User: The target is an HPr domain-containing protein from Bacillaceae.

Target sequence: MVLKTIQLNRKSGLDSRAINQLVQVTSQFESDIYLTYNGHKVNCKSIMGVLSLAIPNNAEISLEASGSDDREALKQLIETIETLN

Starting nanobody, numbered sequentially along the chain: QVQLVESGGGLVQAGGSLRLSCAASGSISGIRVMGWYRQAPGKERELVAAIILASGTGYYADSVKGRFTISRDNAKNTVYLQMNSLKPEDTAVYYCAAADILRNRAYWGQGTQVTVSS

A model of the two together, with the target as the first chain:
């Protein structure tokens, strides 16, 4: 299991387009992947789950991965989030 | 306990329209997003559209953008899917789904059949 907390910037908020890309990336991995914001944890492979968090710009979020490919999954997720703006 | 009841499916010719409804009842205080999945025979269930109940902001799969519109009536705890310009490939069982952020789980309806004939 690996855990990383990241700070989103003003331009990298998770709108519906960004969430779709994030979920597509997470779906490539076998690991269980969770996103936590404001005390609520959701399955990062679920578009409806991530949408339900209503994550604003400049939010602090936590990503957690657990499984055989968890380190690579988290690395790819962080890179994806950083490239979304 | 949350129950989701779909209605409005049926048979329609290509190019036609249908409107699906999904009413939520029970312990719904944790439900923040509702939406629709569909599953055609031999295919995996896919998310079609979702709506954030508080803001009315919608998400749409690329295959339905511009043709389908999701909306909600919070007084009735109901979401609607307006399906226009229907194509035979839209034929599927449509399932209402709800995301409960307090319990970190999803709830599902029983499904309603939509059949689009060419």
């Amino acid at each position: 299991m690996v855990l990383k907390t990241i700070q989103l910037n003003r331009k990298s908020g998770l709108d519906s387009r960004a969430i779709n890309q994030l979920v597509q990336v997470t779906s490539q991995f076998e690991s269980d992947i969770y996103l936590t914001y404001n005390g609520h944890k959701v399955n990062c492979k679920s578009i409806m789950g991530v949408l339900s968090l209503a994550i604003p710009n400049n939010a602090e979020i936590s990503l957690e991965a657990s499984g055989s490919d968890d380190r690579e999954a988290l690395k790819q997720l962080i890179e994806t989030i950083e490239t979304l703006n | 306990q949350v129950q989701l009841v779909e209605s409005g499916g049926g048979l329609v010719q290509a190019g036609g329209s249908l409107r699906l409804s999904c009413a939520a009842s029970g312990s719904i205080s944790g439900i923040r997003v509702m939406g629709w999945y569909r599953q055609a025979p031999g295919k995996e269930r896919e998310l079609v559209a979702a709506i954030i109940l508080a803001s009315g902001t919608g998400y749409y799969a690329d295959s339905v953008k511009g043709r389908f519109t999701i909306s909600r009536d919070n007084a009735k705890n109901t979401v609607y899917l307006q399906m226009n310009s229907l194509k035979p490939e839209d034929t599927a069982v449509y399932y209402c789904a709800a995301a409960d952020i307090l319990r970190n789980r999803a709830y599902w309806g029983q499904g309603t059949q939509v059949t689009v004939s060419s």

Model: Every structure and binding outcome here is a computational prediction, and none comes from an assay.

User: The nanobody's Tyr59 hydrogen-bonds to target Asn20 and rests against Ile47 and Leu51. Its Ala97 touches target Met48, and its Leu102 grazes target His40. Can I order Y59N+A97M+L102D without worrying about losing binding?

Model: No, predicted binding drops sharply, so the starting design remains the baseline. The mutant has no reliable placement on the target. Methionine may crowd Met48, but the three changes can't be judged separately.

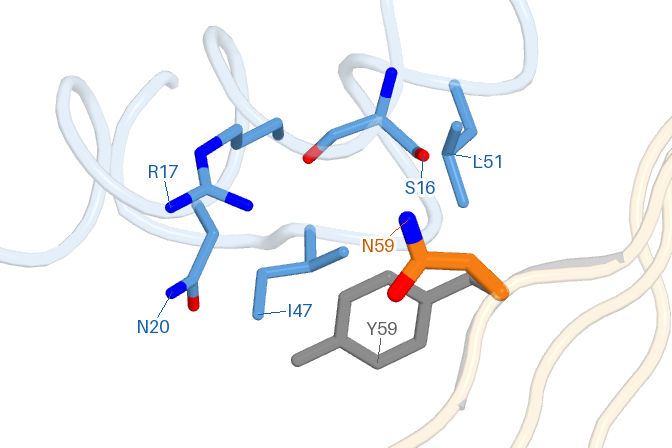
Y59N is overlaid on the earlier pose near target Asn20, Ile47 and Leu51, with the old side chain gray, the new one orange and target residues blue. Dashes in these pictures mark polar contacts in a single prediction; some don't hold up in repeat predictions, and the text doesn't count them.

User: Gly30 in CDR1 has no stable contact, and Ala99 in CDR3 touches target Met48. In the model, does G30S+A99H tighten or loosen the complex?

Model: It tightens the modelled complex and becomes the baseline. His99 lies against target Met48, Gly49 and Ser52 and hydrogen-bonds to that serine. Target Ser52 also gains a backbone hydrogen bond from nanobody Arg32 and a contact with nanobody Ile101. Histidine plausibly fills space along this helix while supplying a polar partner. Ser30 still makes no lasting contact, though neither change is isolated.

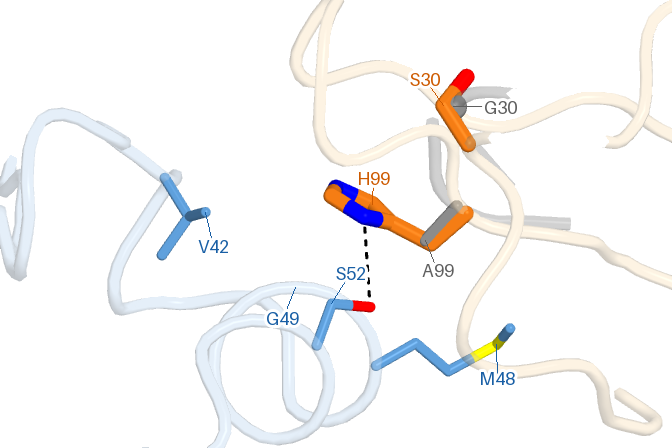
A99H and G30S are shown with target Val42, Met48, Gly49 and Ser52.

User: Gly58 skims target Ser16, Ile101 touches target His40 and Ser52, and Asn104 touches target Val42 and hydrogen-bonds to the Lys41 backbone. Rank G58Y+I101T+N104Q against the baseline: which binds more strongly?

Model: The baseline is predicted to. Tyr58 still only skims Ser16. Thr101 keeps His40 and hydrogen-bonds to Ser52, while Gln104 leans on Lys41 without the backbone bond. Nanobody Val33 also loses target Leu51. Lost nonpolar packing may outweigh the new hydrogen bond.

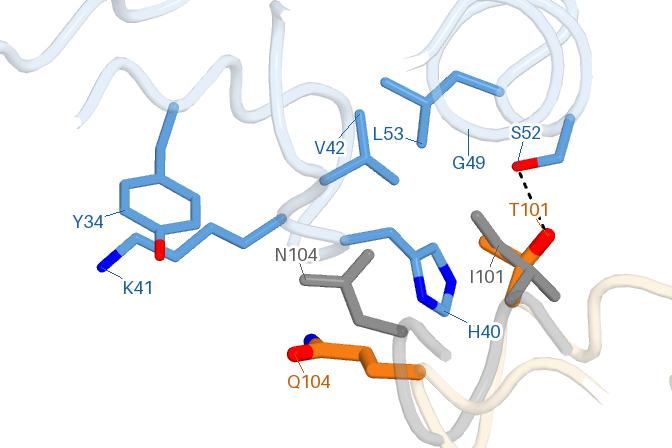
I101T and N104Q are shown near target His40, Lys41, Val42 and Ser52.

User: His99 covers target Met48, Gly49 and Ser52, hydrogen-bonding to the last, and Asn104 holds target Lys41 and Val42. Can I order H99F+N104D without losing binding?

Model: Yes, predicted binding holds steady, and the baseline stays. Phe99 keeps the packing and adds Val42, but cannot hydrogen-bond to Ser52. Asp104 touches Val42 and Asn43, bonding to the backbone of Asn43 instead of Lys41. The changes could be individually neutral or could cancel.

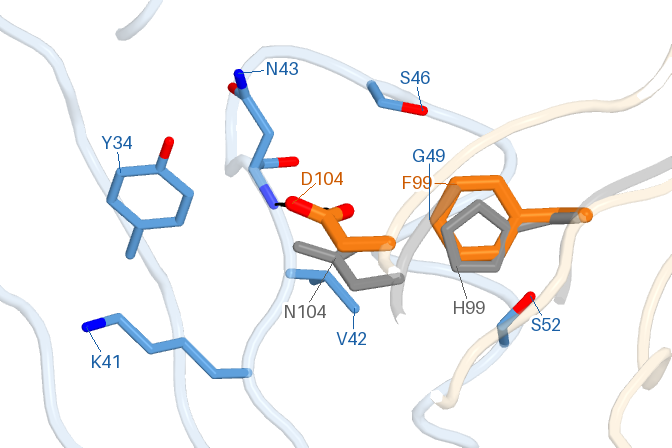
H99F and N104D are shown near target Val42, Asn43, Gly49 and Ser52.

User: Tyr59 in CDR2 now touches target Ser16, Asn20 and Ile47, with a hydrogen bond to Asn20. Does Y59F tighten or loosen the complex?

Model: Neither; computed binding is about the same, so tyrosine stays. Phe59 loses the hydrogen bond, keeps the packing and adds target Leu51. The hydroxyl seems to contribute little overall.

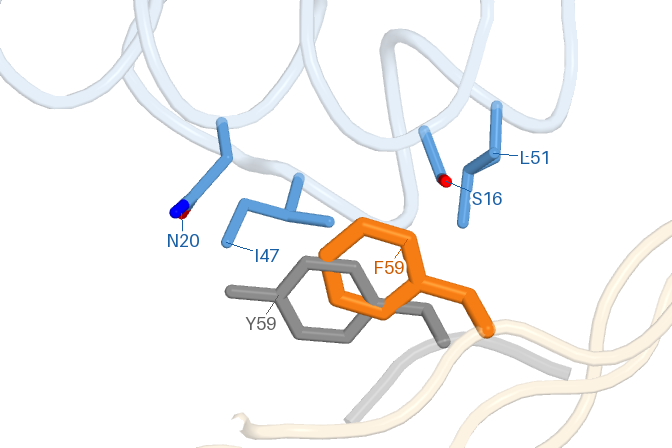
Y59F is shown with target Ser16, Asn20, Ile47 and Leu51.

User: Gly35 in CDR1 only brushes target Met48. How does G35M rank against the baseline?

Model: The baseline binds more strongly in the model. Met35 presses on Met48, and the nanobody shifts. Its Ile52, Tyr59 and Trp108 pick up target Ala54, Asp15 and Met48, respectively, but its Arg32 lets go of target Ser52 and its Val33 loses Met48. Glycine probably leaves room that the target's methionine needs.

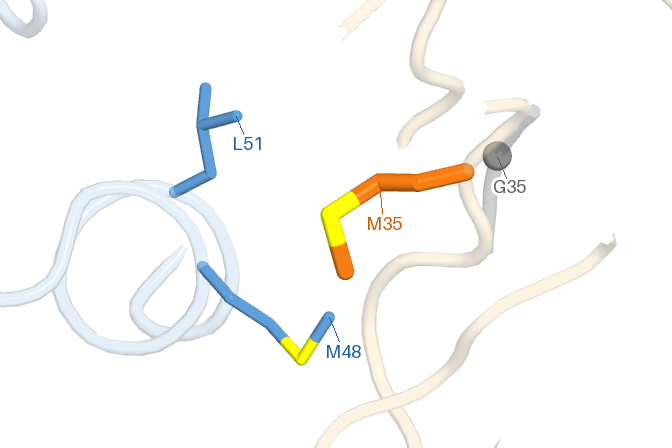
G35M is shown with target Met48 and Leu51, with the old binder overlaid on the new pose.

User: Ala54 in CDR2 has no lasting contact, while Asn104 bonds to the target's Lys41 backbone and touches Val42. Is A54G+N104G safe to order?

Model: Yes, binding is expected to stay level, and the baseline is unchanged. Gly54 makes no stable contact, Gly104 just grazes Lys41, and nanobody Arg32 loses its hold on target Ser52. Those contacts may be dispensable, though the contacts alone don't explain why losing them costs so little.

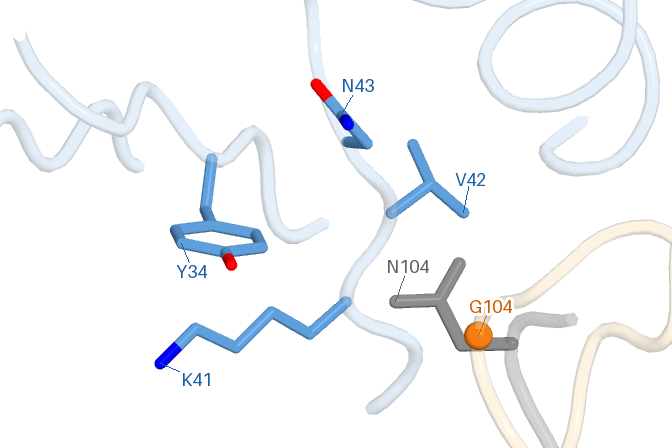
N104G is shown with target Tyr34, Lys41, Val42 and Asn43.

User: With Asn104 still against target Lys41 and Val42, does N104D alone tighten or loosen the complex?

Model: It tightens the predicted complex, and Asp104 joins the baseline. It keeps Val42 and moves its hydrogen bond to the Asn43 backbone. A carboxylate is a strong acceptor for a backbone NH, and the nearby Lys41 may favor its charge. This also suggests that H99F cancelled the gain when the two were paired.

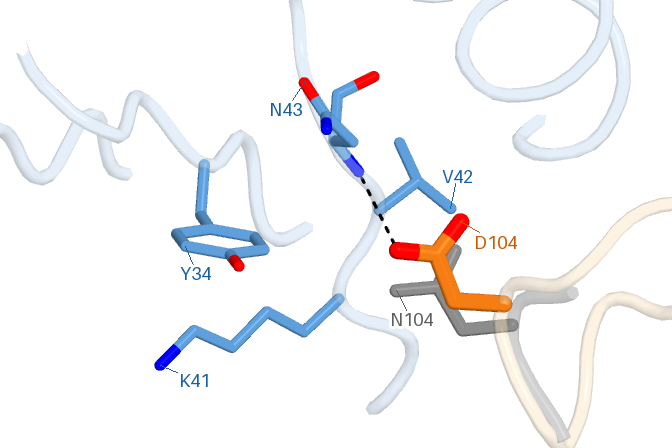
N104D is shown with target Tyr34, Lys41, Val42 and Asn43.

User: In this baseline, Tyr59 touches target Ser16 and Ile47 and hydrogen-bonds to Asn20. Which binds more strongly, Y59F or the baseline?

Model: Neither; they look equivalent in the model, so the baseline stands. Phe59 keeps Ser16 and exchanges Ile47 and the Asn20 bond for Leu51. Nanobody Ile101 gains target Leu53, while nanobody Leu47 loses target Met48. It looks like an even trade.

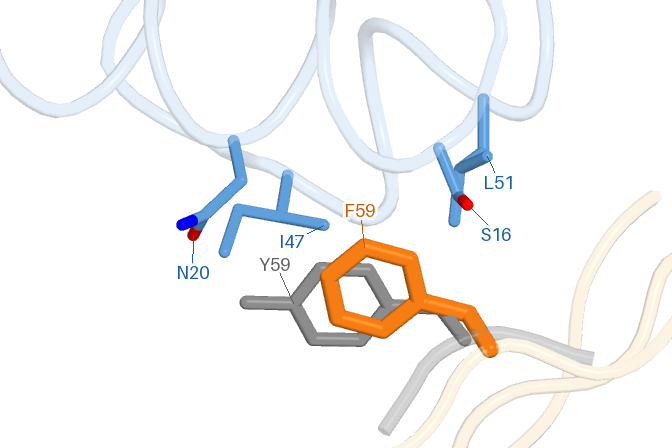
Y59F is shown beside target Ser16, Asn20, Ile47 and Leu51.

User: Ala97 in CDR3 sits against target Met48. Can I order A97V without losing binding?

Model: Yes, predicted binding is essentially unchanged, and alanine stays. Val97 meets the same methionine, and nanobody Ile101 gains target Leu53. There seems to be room for a slightly larger nonpolar group, but no reward for it.

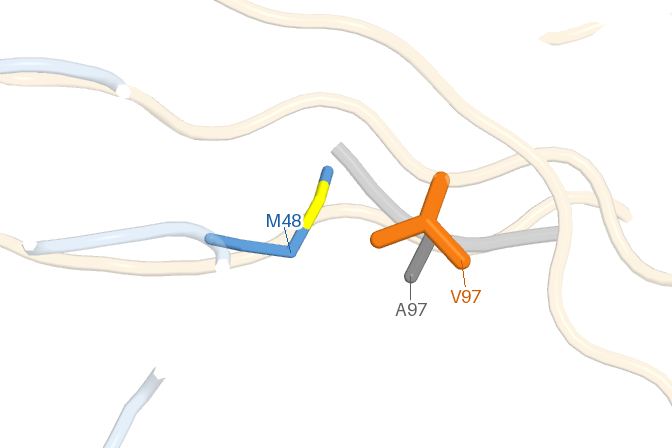
A97V is shown with target Met48.

User: Ala50 in CDR2 lightly touches target Met48 and Leu51. His99 lies on target Met48, Gly49 and Ser52, with its bond to Ser52. Does A50L+H99N tighten or loosen the complex?

Model: It loosens the modelled complex greatly and is not kept. Leu50 contacts Ile47, Met48 and Leu51. Asn99 retains Met48 and the hydrogen bond but no longer covers Gly49 and Ser52. Nanobody Leu47 loses Met48, while nanobody Ile101 gains target Leu53. Crowding by leucine, loss of the ring, or both could be responsible.

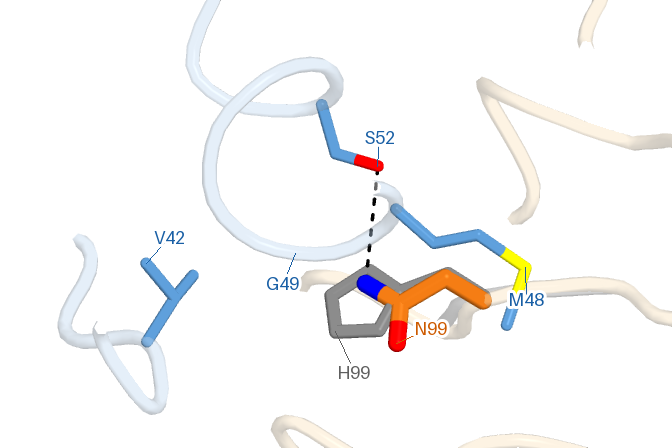
H99N is shown with target Val42, Met48, Gly49 and Ser52.

User: Tyr59 still rests on target Ser16 and Ile47 and bonds to Asn20. Rank Y59T against the baseline.

Model: They are predicted to bind about equally, so nothing is carried forward. Thr59 keeps the Asn20 hydrogen bond without the ring's packing, and nanobody Leu47 loses target Met48. Given the phenylalanine results, either a ring or a hydrogen bond seems sufficient here.

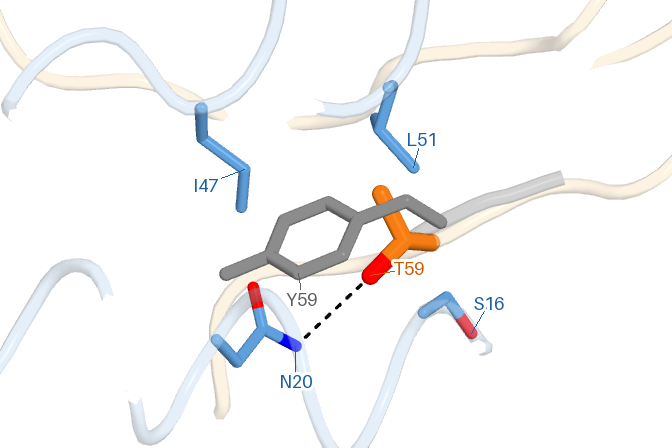
Y59T is shown with target Ser16, Asn20, Ile47 and Leu51.

User: Tyr59 meets target Ser16, Asn20 and Ile47, and Ala97 meets target Met48. Can I order Y59F+A97V together without losing binding?

Model: Yes, computed binding holds, and the baseline stays. Phe59 touches Ser16 and Leu51, Val97 touches Met48, and nanobody Leu47 loses Met48. These individually neutral changes apparently do not reinforce each other.

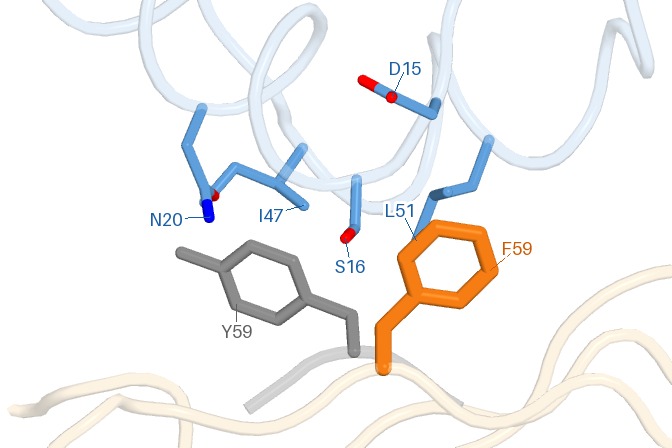
Y59F is shown with target Asp15, Ser16, Asn20, Ile47 and Leu51.

User: Ala98 in CDR3 makes only glancing contact with target Met48. Does A98Y tighten or loosen the complex?

Model: It loosens the predicted complex, so alanine stays. Tyr98 gets no better hold on Met48, and neighboring Ala97 loses its contact there, although nanobody Ile101 gains target Leu53. The bulky ring may disturb the base of CDR3 without adding useful surface.

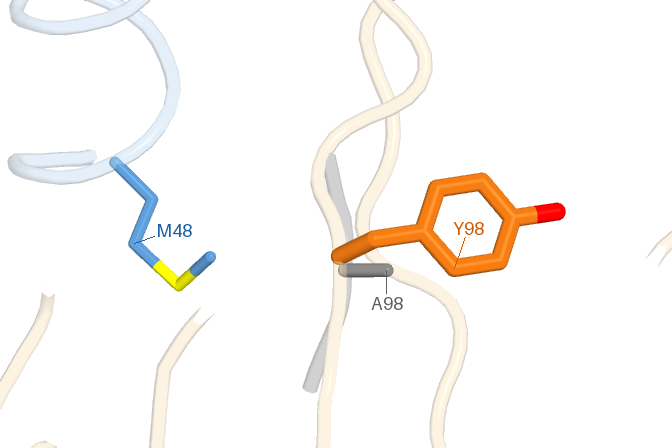
A98Y is shown with target Met48.

User: The nanobody's Ile52 grazes target Leu51, its Ile101 touches target His40 and Ser52, and its Ala106 has no stable contact. How does I52V+I101V+A106K rank against the baseline?

Model: The mutant appears stronger in the model and becomes the baseline. Val52 settles against Leu51, Val101 keeps His40 and Ser52, and Lys106 just reaches target Ser46 and Met48. Shorter branched side chains may seat more snugly while staying nonpolar, but no single change can be credited.

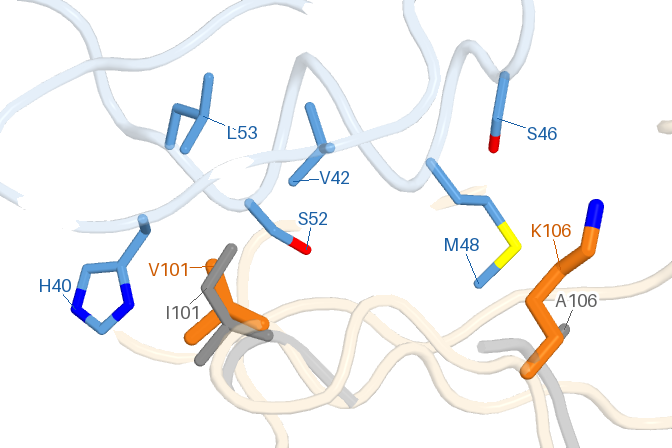
I101V and A106K are shown near target His40, Ser46, Met48 and Ser52.

User: Tyr59 now touches target Asn20 and Ile47 and hydrogen-bonds to Asn20. Can I order Y59F on this background without losing binding?

Model: Yes, binding is expected to hold, and the baseline keeps tyrosine. Phe59 lies against Ser16, Asn20 and Ile47, with ring packing again seeming to make up for the hydroxyl.

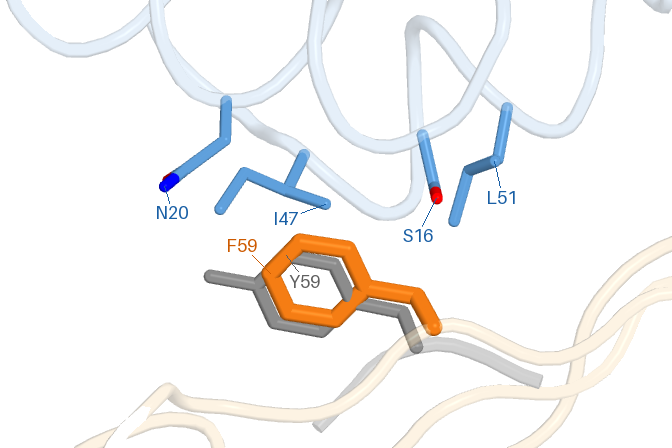
Y59F is shown among target Ser16, Asn20, Ile47 and Leu51.

User: Which design is best overall?

Model: The one carrying G30S+I52V+A99H+I101V+N104D+A106K. It is predicted to bind far better than the start, with a confidently modelled interface.

Final sequence: QVQLVESGGGLVQAGGSLRLSCAASGSISSIRVMGWYRQAPGKERELVAAIVLASGTGYYADSVKGRFTISRDNAKNTVYLQMNSLKPEDTAVYYCAAHDVLRDRKYWGQGTQVTVSS

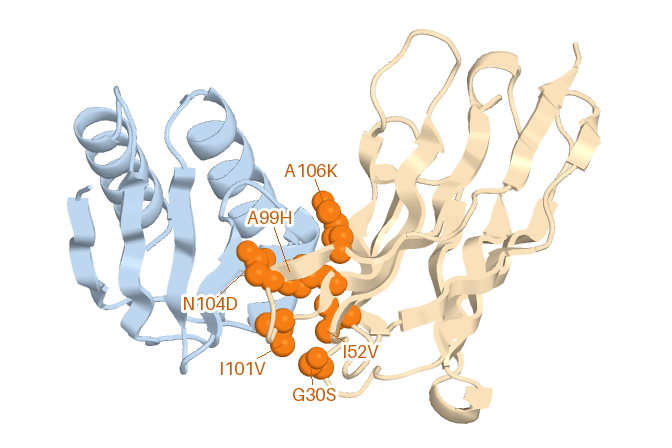
The final complex is shown with the target pale blue, the nanobody pale orange and side chains that differ from the start as orange spheres.

User: What does this target want from a binder?

Model: The predictions favor a close, largely nonpolar fit around the target helix bearing Ile47, Met48, Leu51 and Ser52. Nanobody Val33, Tyr37, Leu47, Ala97 and His99 surround Met48, and nanobody Val52 meets Leu51.

Histidine at nanobody position 99 offers both a ring and a hydrogen bond to target Ser52. Nanobody Arg32 bonds to target His40 and the Ser52 backbone, with the compact, nonpolar Val101 touching both residues. Aspartate at 104, bonding to the target's Asn43 backbone, is the only change predicted to help on its own. Position 59 accepts tyrosine, phenylalanine or threonine, and 97 accepts alanine or valine.

The predictions disfavor added bulk near target Met48, most clearly methionine at nanobody position 35 and tyrosine at 98. Leucine at 50, methionine at 97 and asparagine at 99 also warrant caution, though each appears only alongside other changes.